# Mutations in a minibinder designed against the methyltransferase RlmH

The target was 23S rRNA (pseudouridine(1915)-N(3))-methyltransferase RlmH from a Candidatus Woesearchaeota archaeon.

Target sequence: MRIGMLAVGKVKERFTQEWIDEFLKRLSQYCRIDVDEIKESTPQKEGVEVLRKIKDDDYVIALDIKGKSLGSEQFAQLLKQKTMERHVLFIIGGPDGWSQDVLKRANERISLSAMTFTHQIARMLLLEQIYRAMTILHGGQYHK

Starting binder sequence: GKDLEEIYEEMKELMERLLKRYEEMAKSGDYDDEDDAKASEEFQKKYEKYQKKQYEEFKKKNQ

Computed backbone of the complex, before any changes:
Amino acid sequence: MRIGMLAVGKVKERFTQEWIDEFLKRLSQYCRIDVDEIKESTPQKEGVEVLRKIKDDDYVIALDIKGKSLGSEQFAQLLKQKTMERHVLFIIGGPDGWSQDVLKRANERISLSAMTFTHQIARMLLLEQIYRAMTILHGGQYHK
Amino acid sequence: GKDLEEIYEEMKELMERLLKRYEEMAKSGDYDDEDDAKASEEFQKKYEKYQKKQYEEFKKKNQ
């Protein structure tokens, strides 16, 4: 299983970076996660850069507070199904969100929580939710 | 109020409990998204306090 993650900005906060690293370590037994960043700027400039990095056959999932809310089993099933068919790429916007062109390109928009998250912690929380999905798909067993 | 290291440790404890719950729920097959949402909300509130405290201490250091 291979998942891409493309986020606007750098994570500068110690706790968030440490737990990103911890989740990537825990996830390595289940899947390969490729993490990339683009420079924080305006939504228009961020949009141009992210669209340039997206490949035509990527299944693009945008994190969006107005997106579809999924339960943990539904999210696990989404990952299982889509990664069997296409390269899944999560995109995480900056503080001002995505341009309209990016939103039109996204195949799905999902919300991981009813609460608003800063763009910096959203990356950690996405990895947390992917980890939860892997525990659901593999019955809580992993080799560490 | 609490210092940065205390808030950091509280957030770490919350995250570790959440991971343990994920592993236990996966074994039992008994998932509770509402409980997970409440735990996530508690964590987010602590994280917001942590960020605010970091900013305030950063400002004091640069005076």

All structures were modelled, and every statement about binding rests on a predicted score for the interface, not on a measurement.

## Round 1: p.Met15Phe

Met15, in the binder's first helix, packed against target Trp19 and Phe23. Its replacement with phenylalanine was predicted to be deleterious. The ring kept those partners and also reached target Phe15 and Met124, so the contacts did not explain the decline. A flexible methionine may fit this aromatic patch with less strain. The parent sequence was retained.

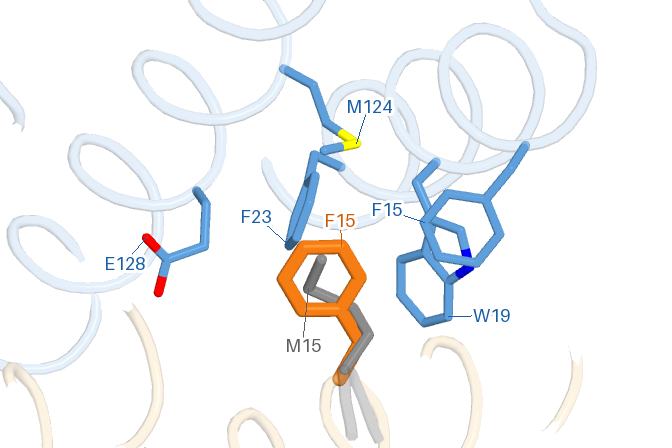
Close-up of p.Met15Phe with target Phe15, Trp19, Phe23 and Met124, showing the old side chain in gray, the new one in orange and target residues in blue. These views use one predicted model apiece and draw its polar contacts as dashes; the discussion ignores those that don't recur across predictions.

## Round 2: p.Glu23Met

Binder Glu23, also in the first helix, formed a salt bridge with target Arg26 and a hydrogen bond with target Tyr131. With methionine here, the design was far inferior by the score and was discarded. The model could not place it reliably on the target. Methionine has neither a charge nor a good hydrogen-bond acceptor, which probably left both partners unsatisfied.

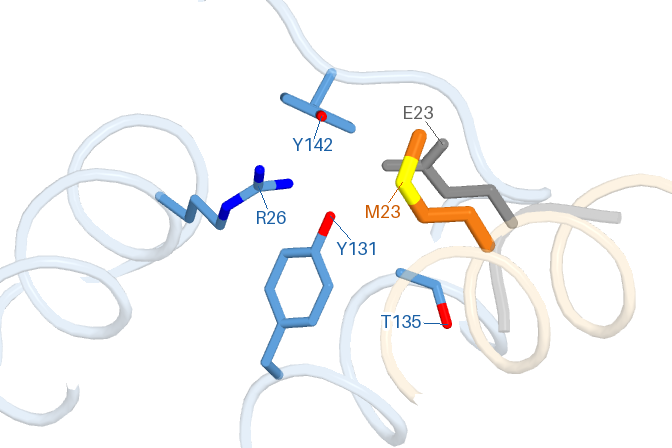
The p.Glu23Met variant overlaid on the parent pose, with target Arg26 and Tyr131.

## Round 3: p.Glu23Tyr and p.Asp33Thr

This round changed binder Glu23, the partner of target Arg26 and Tyr131, together with binder Asp33. The latter, early in the second helix, lay against target Gly71 and hydrogen-bonded to the backbone and side chain of Ser72. The double mutant was much less likely to bind, by the model, and was dropped. Its binding position was uncertain. Each mutation removed a carboxylate from a polar contact, but their effects could not be separated.

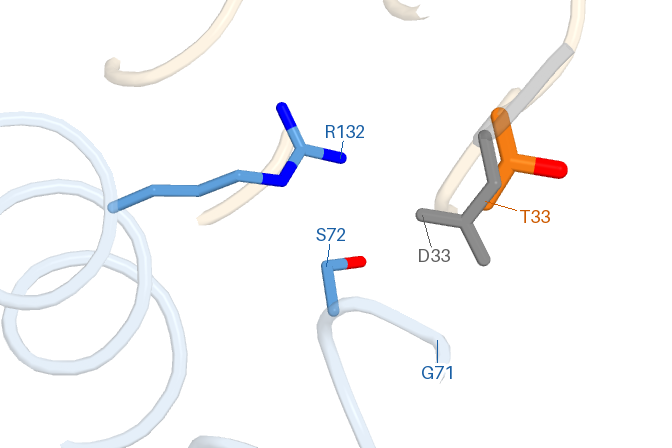
Close-up of p.Asp33Thr, with the variant superimposed on the parent pose, and target Gly71, Ser72 and Arg132.

## Round 4: p.Asp33Pro

Binder Asp33, which met the target at Gly71 and Ser72, was next changed alone, to proline. The mutation was predicted to be strongly deleterious and was not kept. No dependable arrangement of the complex emerged. Proline is often tolerated at the start of a helix, but its side chain cannot form hydrogen bonds, so losing the attachment to target Ser72 was a plausible cause.

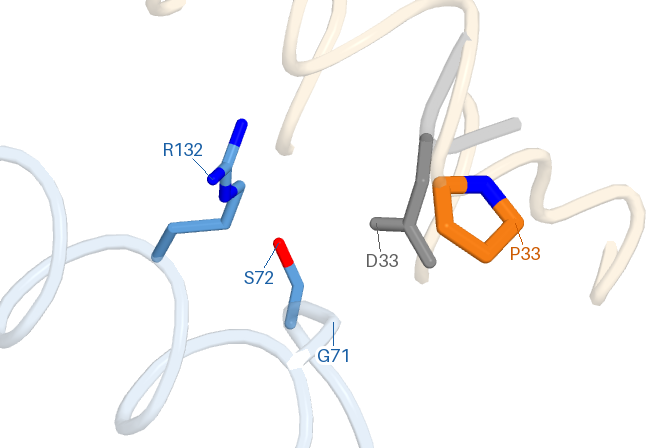
Close-up of p.Asp33Pro with target Gly71, Ser72 and Arg132.

## Round 5: p.Tyr22Lys

Tyr22, in the binder's first helix, hydrogen-bonded to target Glu128 and packed against both that residue and Arg132. By the score, the lysine variant was far inferior, and the parent sequence stood. The model did not settle on a trustworthy complex. Although lysine could in principle pair with target Glu128, it lacks the ring's flat packing surface and may have been repelled by target Arg132.

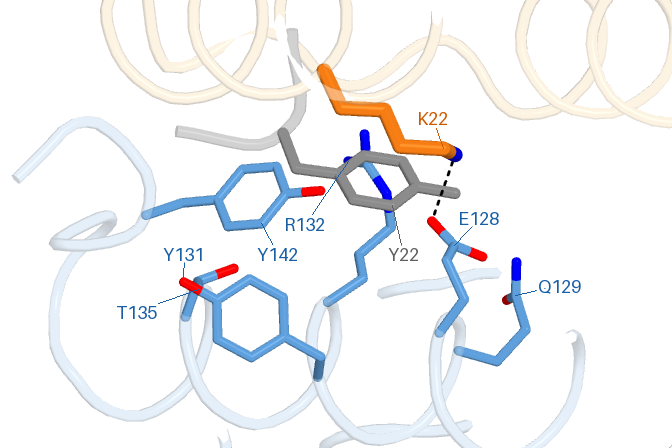
Close-up of p.Tyr22Lys with target Glu128, Gln129, Tyr131 and Arg132.

## Round 6: p.Ala26His

Binder Ala26, near the end of the first helix, sat against target Thr135 and Gly139. Histidine made the design less likely to bind, by the model, and was rejected. It hydrogen-bonded to the backbone of target Thr135 and packed on Thr135, His138 and Tyr142. Binder Tyr22 and Met25 gained packing contacts, but binder Glu23 lost its hydrogen bond to target Tyr131. The larger side chain may have displaced a closely fitting helix end.

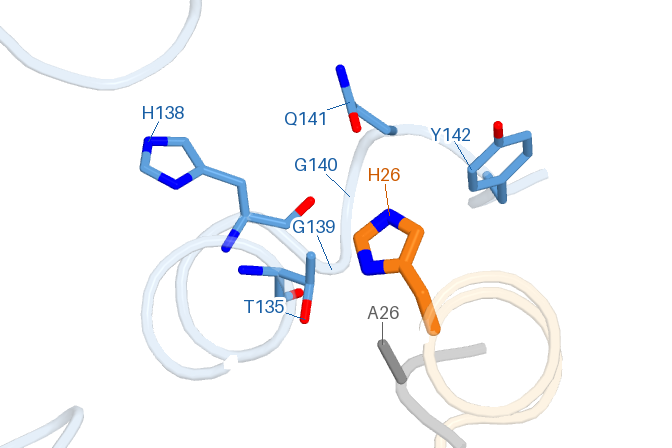
Close-up of p.Ala26His with target Thr135, His138, Gly139 and Tyr142.

## Round 7: p.Tyr8Pro and p.Asp36Glu

Tyr8, in the binder's first helix, packed on target Arg14 and Phe15 and hydrogen-bonded to Glu18. Asp36, in its second helix, lay against target Arg132 in a salt bridge. Together, proline at position 8 and glutamate at 36 were predicted to be highly deleterious, and neither was carried forward. The variant could not be docked with confidence. Proline probably disrupted the helix as well as removing the ring, although a cost from the longer acid could not be excluded.

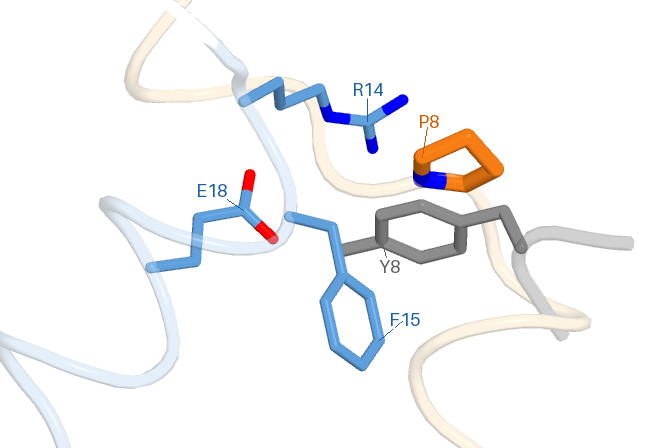
Close-up of p.Tyr8Pro, with the variant overlaid on the parent pose, and target Arg14, Phe15 and Glu18.

## Round 8: p.Tyr8Glu

Binder Tyr8, with its contacts to target Arg14, Phe15 and Glu18, was then replaced by glutamate. This design was inferior by the score and was set aside. Glu8 formed a salt bridge with target Arg14 but reproduced neither the packing nor the hydrogen bond. Elsewhere, binder Tyr22 gained contact with target Tyr131, while binder Tyr31 lost contact with target Glu73. An exposed ion pair was apparently a poor substitute for the ring.

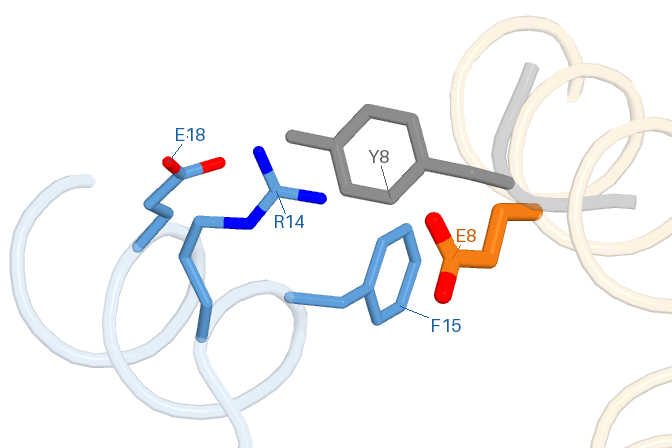
Close-up of p.Tyr8Glu with target Arg14, Phe15 and Glu18.

## Round 9: p.Gln51Arg

Gln51, in the binder's second helix, only grazed target Thr118. Arginine at this position was predicted to be beneficial, and the variant became the parent sequence. Arg51 packed against Glu13, in a target loop. No salt bridge was seen, but a longer, positive side chain plausibly suited this acidic neighbor, and little existing contact had to be given up.

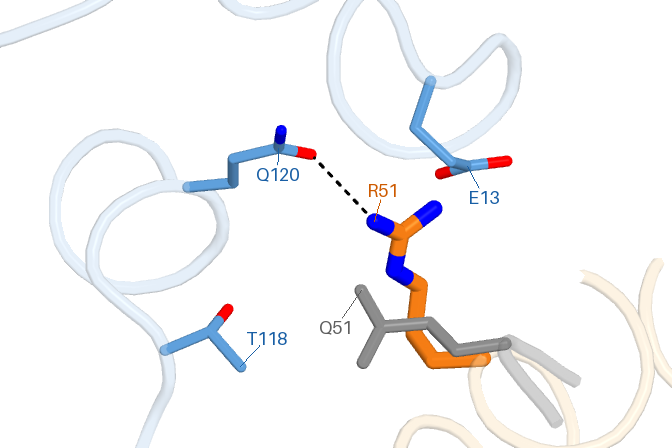
Close-up of p.Gln51Arg with target Glu13, Thr118 and Gln120.

## Round 10: p.Tyr31Asp

Tyr31, in the loop between the binder's helices, packed against target Glu73 and Ile136. The model judged the aspartate variant less likely to bind, so tyrosine stayed. Asp31 formed a salt bridge with target Arg132, but the ring's contacts disappeared, as did the packing of binder Asp36 on Arg132. The new acid may have competed for that arginine while leaving hydrophobic Ile136 uncovered.

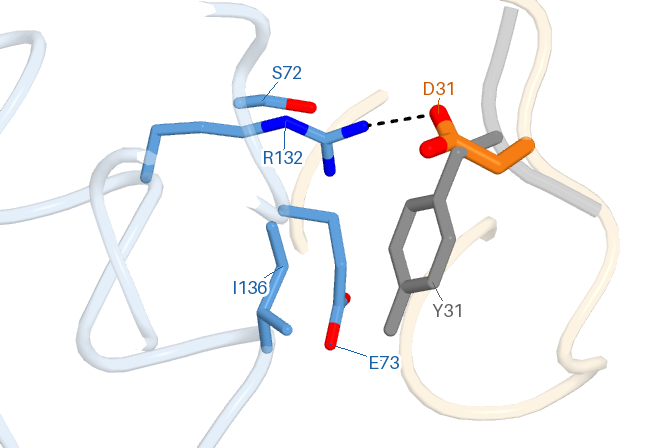
Close-up of p.Tyr31Asp with target Glu73, Arg132 and Ile136.

## Round 11: p.Ala37Gln

Binder Ala37, in the second helix, had no persistent contact with the target. Changing it to glutamine was predicted to be neutral, and the parent sequence was kept. Gln37 also found no steady partner. Both residues are comfortable in a helix, which may explain the tolerance.

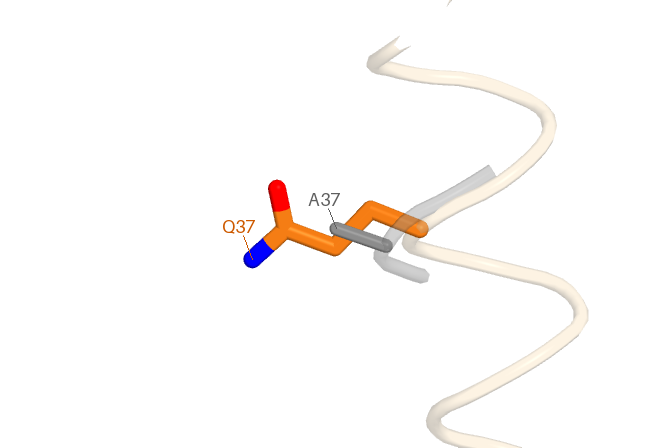
Close-up of p.Ala37Gln, with no target residue near enough to be drawn.

## Round 12: p.Asp36Arg

This mutation reversed the charge of binder Asp36, which packed and formed a salt bridge with target Arg132. The resulting design was inferior by the score and went no further. Arg36 still lay against target Arg132, probably replacing attraction with repulsion. Binder Met15 gained contact with target Phe15, and binder Gln54 lost a hydrogen bond to target Glu13.

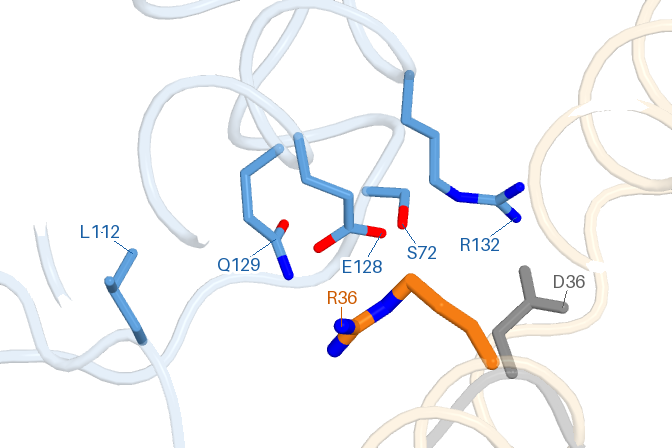
Close-up of p.Asp36Arg with target Glu128, Gln129 and Arg132.

## Round 13: p.Met25Glu

Met25, late in the binder's first helix, did not consistently touch the target. With glutamate in its place, the design was more likely to bind, by the model, and was adopted as the parent sequence. Glu25 formed a salt bridge with target Arg132. Unlike Asp31 in round 10, it reached this arginine without sacrificing an existing contact, which probably accounted for the different outcome.

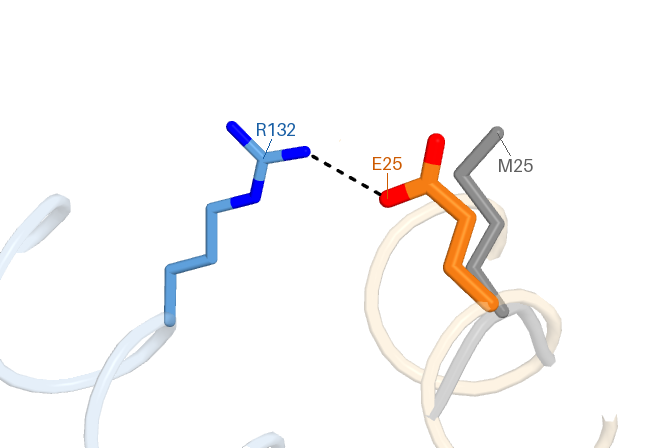
Close-up of p.Met25Glu with target Arg132.

## Round 14: p.Leu19Ala and p.Phe43Leu

Leu19, in the binder's first helix, packed on target Trp19, Phe23, Arg26 and Tyr131, while Phe43, in the second, packed on target Phe15 and Met124. Shrinking them to alanine and leucine was predicted to be deleterious, and the parent sequence was unchanged.

Ala19 retained only target Phe23 and Arg26, and Leu43 touched target Phe15, Trp19 and Leu125. Other contacts shifted, with some gains along the first helix, but binder Glu16 lost its packing on target Trp19, and binder Tyr50 and Gln54 lost theirs on target Glu13. The hydrophobic center was probably underfilled, though neither mutation could be blamed individually.

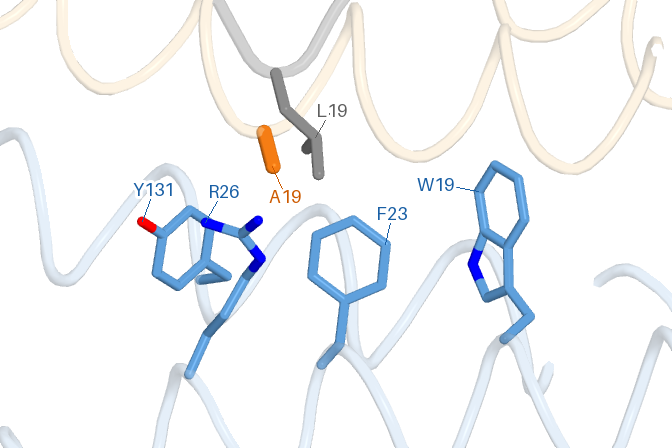
Close-up of p.Leu19Ala with target Trp19, Phe23, Arg26 and Tyr131.

## Round 15: p.Glu9Lys

Binder Glu9, in the first helix, had no regular partner on the target. The lysine variant was about equal to the parent sequence by the score and was not adopted. Lys9 likewise made no lasting contact, although distant binder Asp33 gained packing on target Ser72. Charge appeared to matter little at this position.

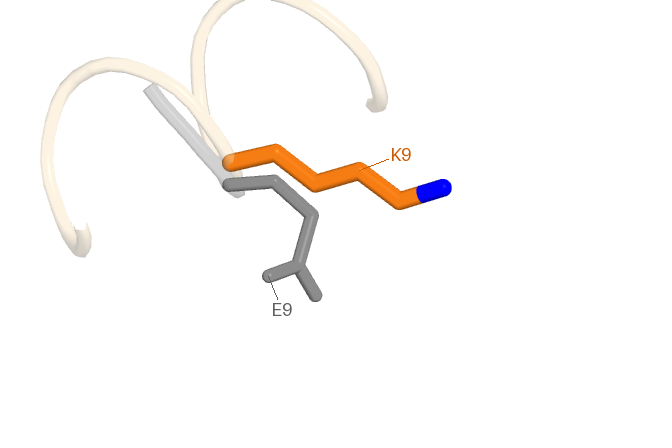
Close-up of p.Glu9Lys, with no target residue within drawing range.

## Round 16: p.Leu14Met and p.Leu18Lys

Both mutations lay in the binder's first helix, where Leu14 made no steady target contact and Leu18 by now only brushed target Glu128. The pair was predicted to be beneficial and was carried forward.

Met14 remained out of steady contact, whereas Lys18 formed a salt bridge with target Glu128. Binder Met15 and Asp33 gained packing on target Phe15 and Ser72, respectively. Binder Glu41 lost contact with target Met115, and binder Asp36 came close to the like-charged target Glu128. The new salt bridge was a plausible source of the gain, but neither mutation was tested alone.

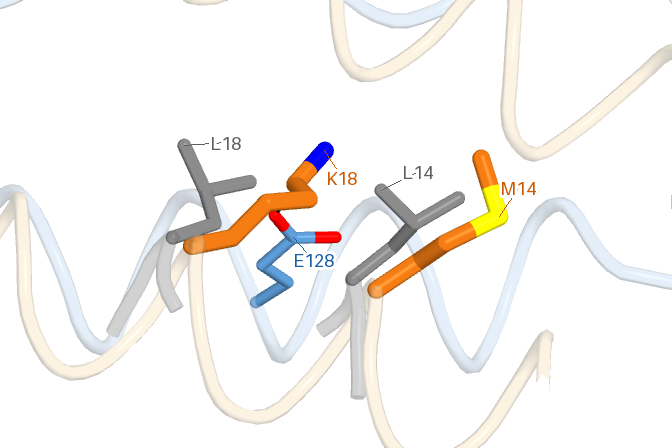
Close-up of p.Leu18Lys and p.Leu14Met with target Glu128.

## Final design

The best design combined p.Leu14Met, p.Leu18Lys, p.Met25Glu and p.Gln51Arg. It was far superior to the starting binder by the score, and its interface was predicted with confidence.

Final binder sequence: GKDLEEIYEEMKEMMERKLKRYEEEAKSGDYDDEDDAKASEEFQKKYEKYRKKQYEEFKKKNQ

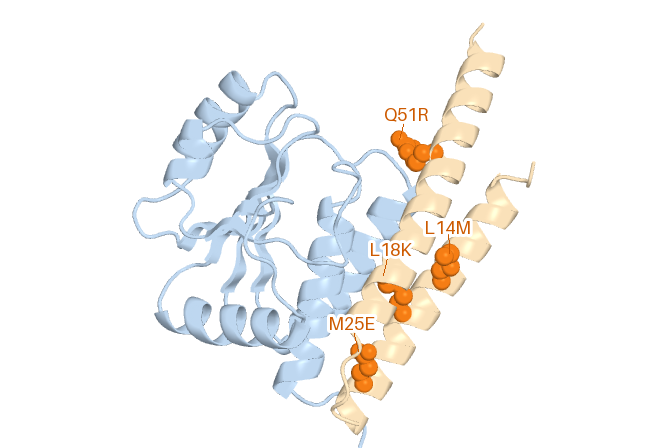
The final complex, with the target in pale blue, the binder in pale orange and side chains that differ from the start as orange spheres.

## What the predictions favor against RlmH

The predictions favored a well-filled hydrophobic center, with binder Met11, Met15, Leu19 and Phe43 covering target Phe15, Trp19, Phe23 and Met124. Methionine was preferred to phenylalanine at binder position 15, and small alanine to histidine at 26. Binder tyrosines at 8, 22 and 31 were preferred to the charged replacements tried, even where those made salt bridges.

Around this center, the model favored binder acids at 23, facing target Arg26, and at 25 and 36, facing target Arg132. Binder Asp33 held target Ser72 and, in the final model, also paired with Arg132. The best design placed basic residues at 18 and 51, beside target Glu128 and Glu13, although Lys18 was assessed only together with Met14. The changes tried at binder positions 9 and 37 made little difference.

The predicted gains came from positions that had barely engaged the target, with their new side chains meeting opposite charges. The predictions argued against removing established carboxylates or rings, shrinking binder Leu19 and Phe43 together, placing positive charge beside target Arg132, and probably introducing proline into the first helix.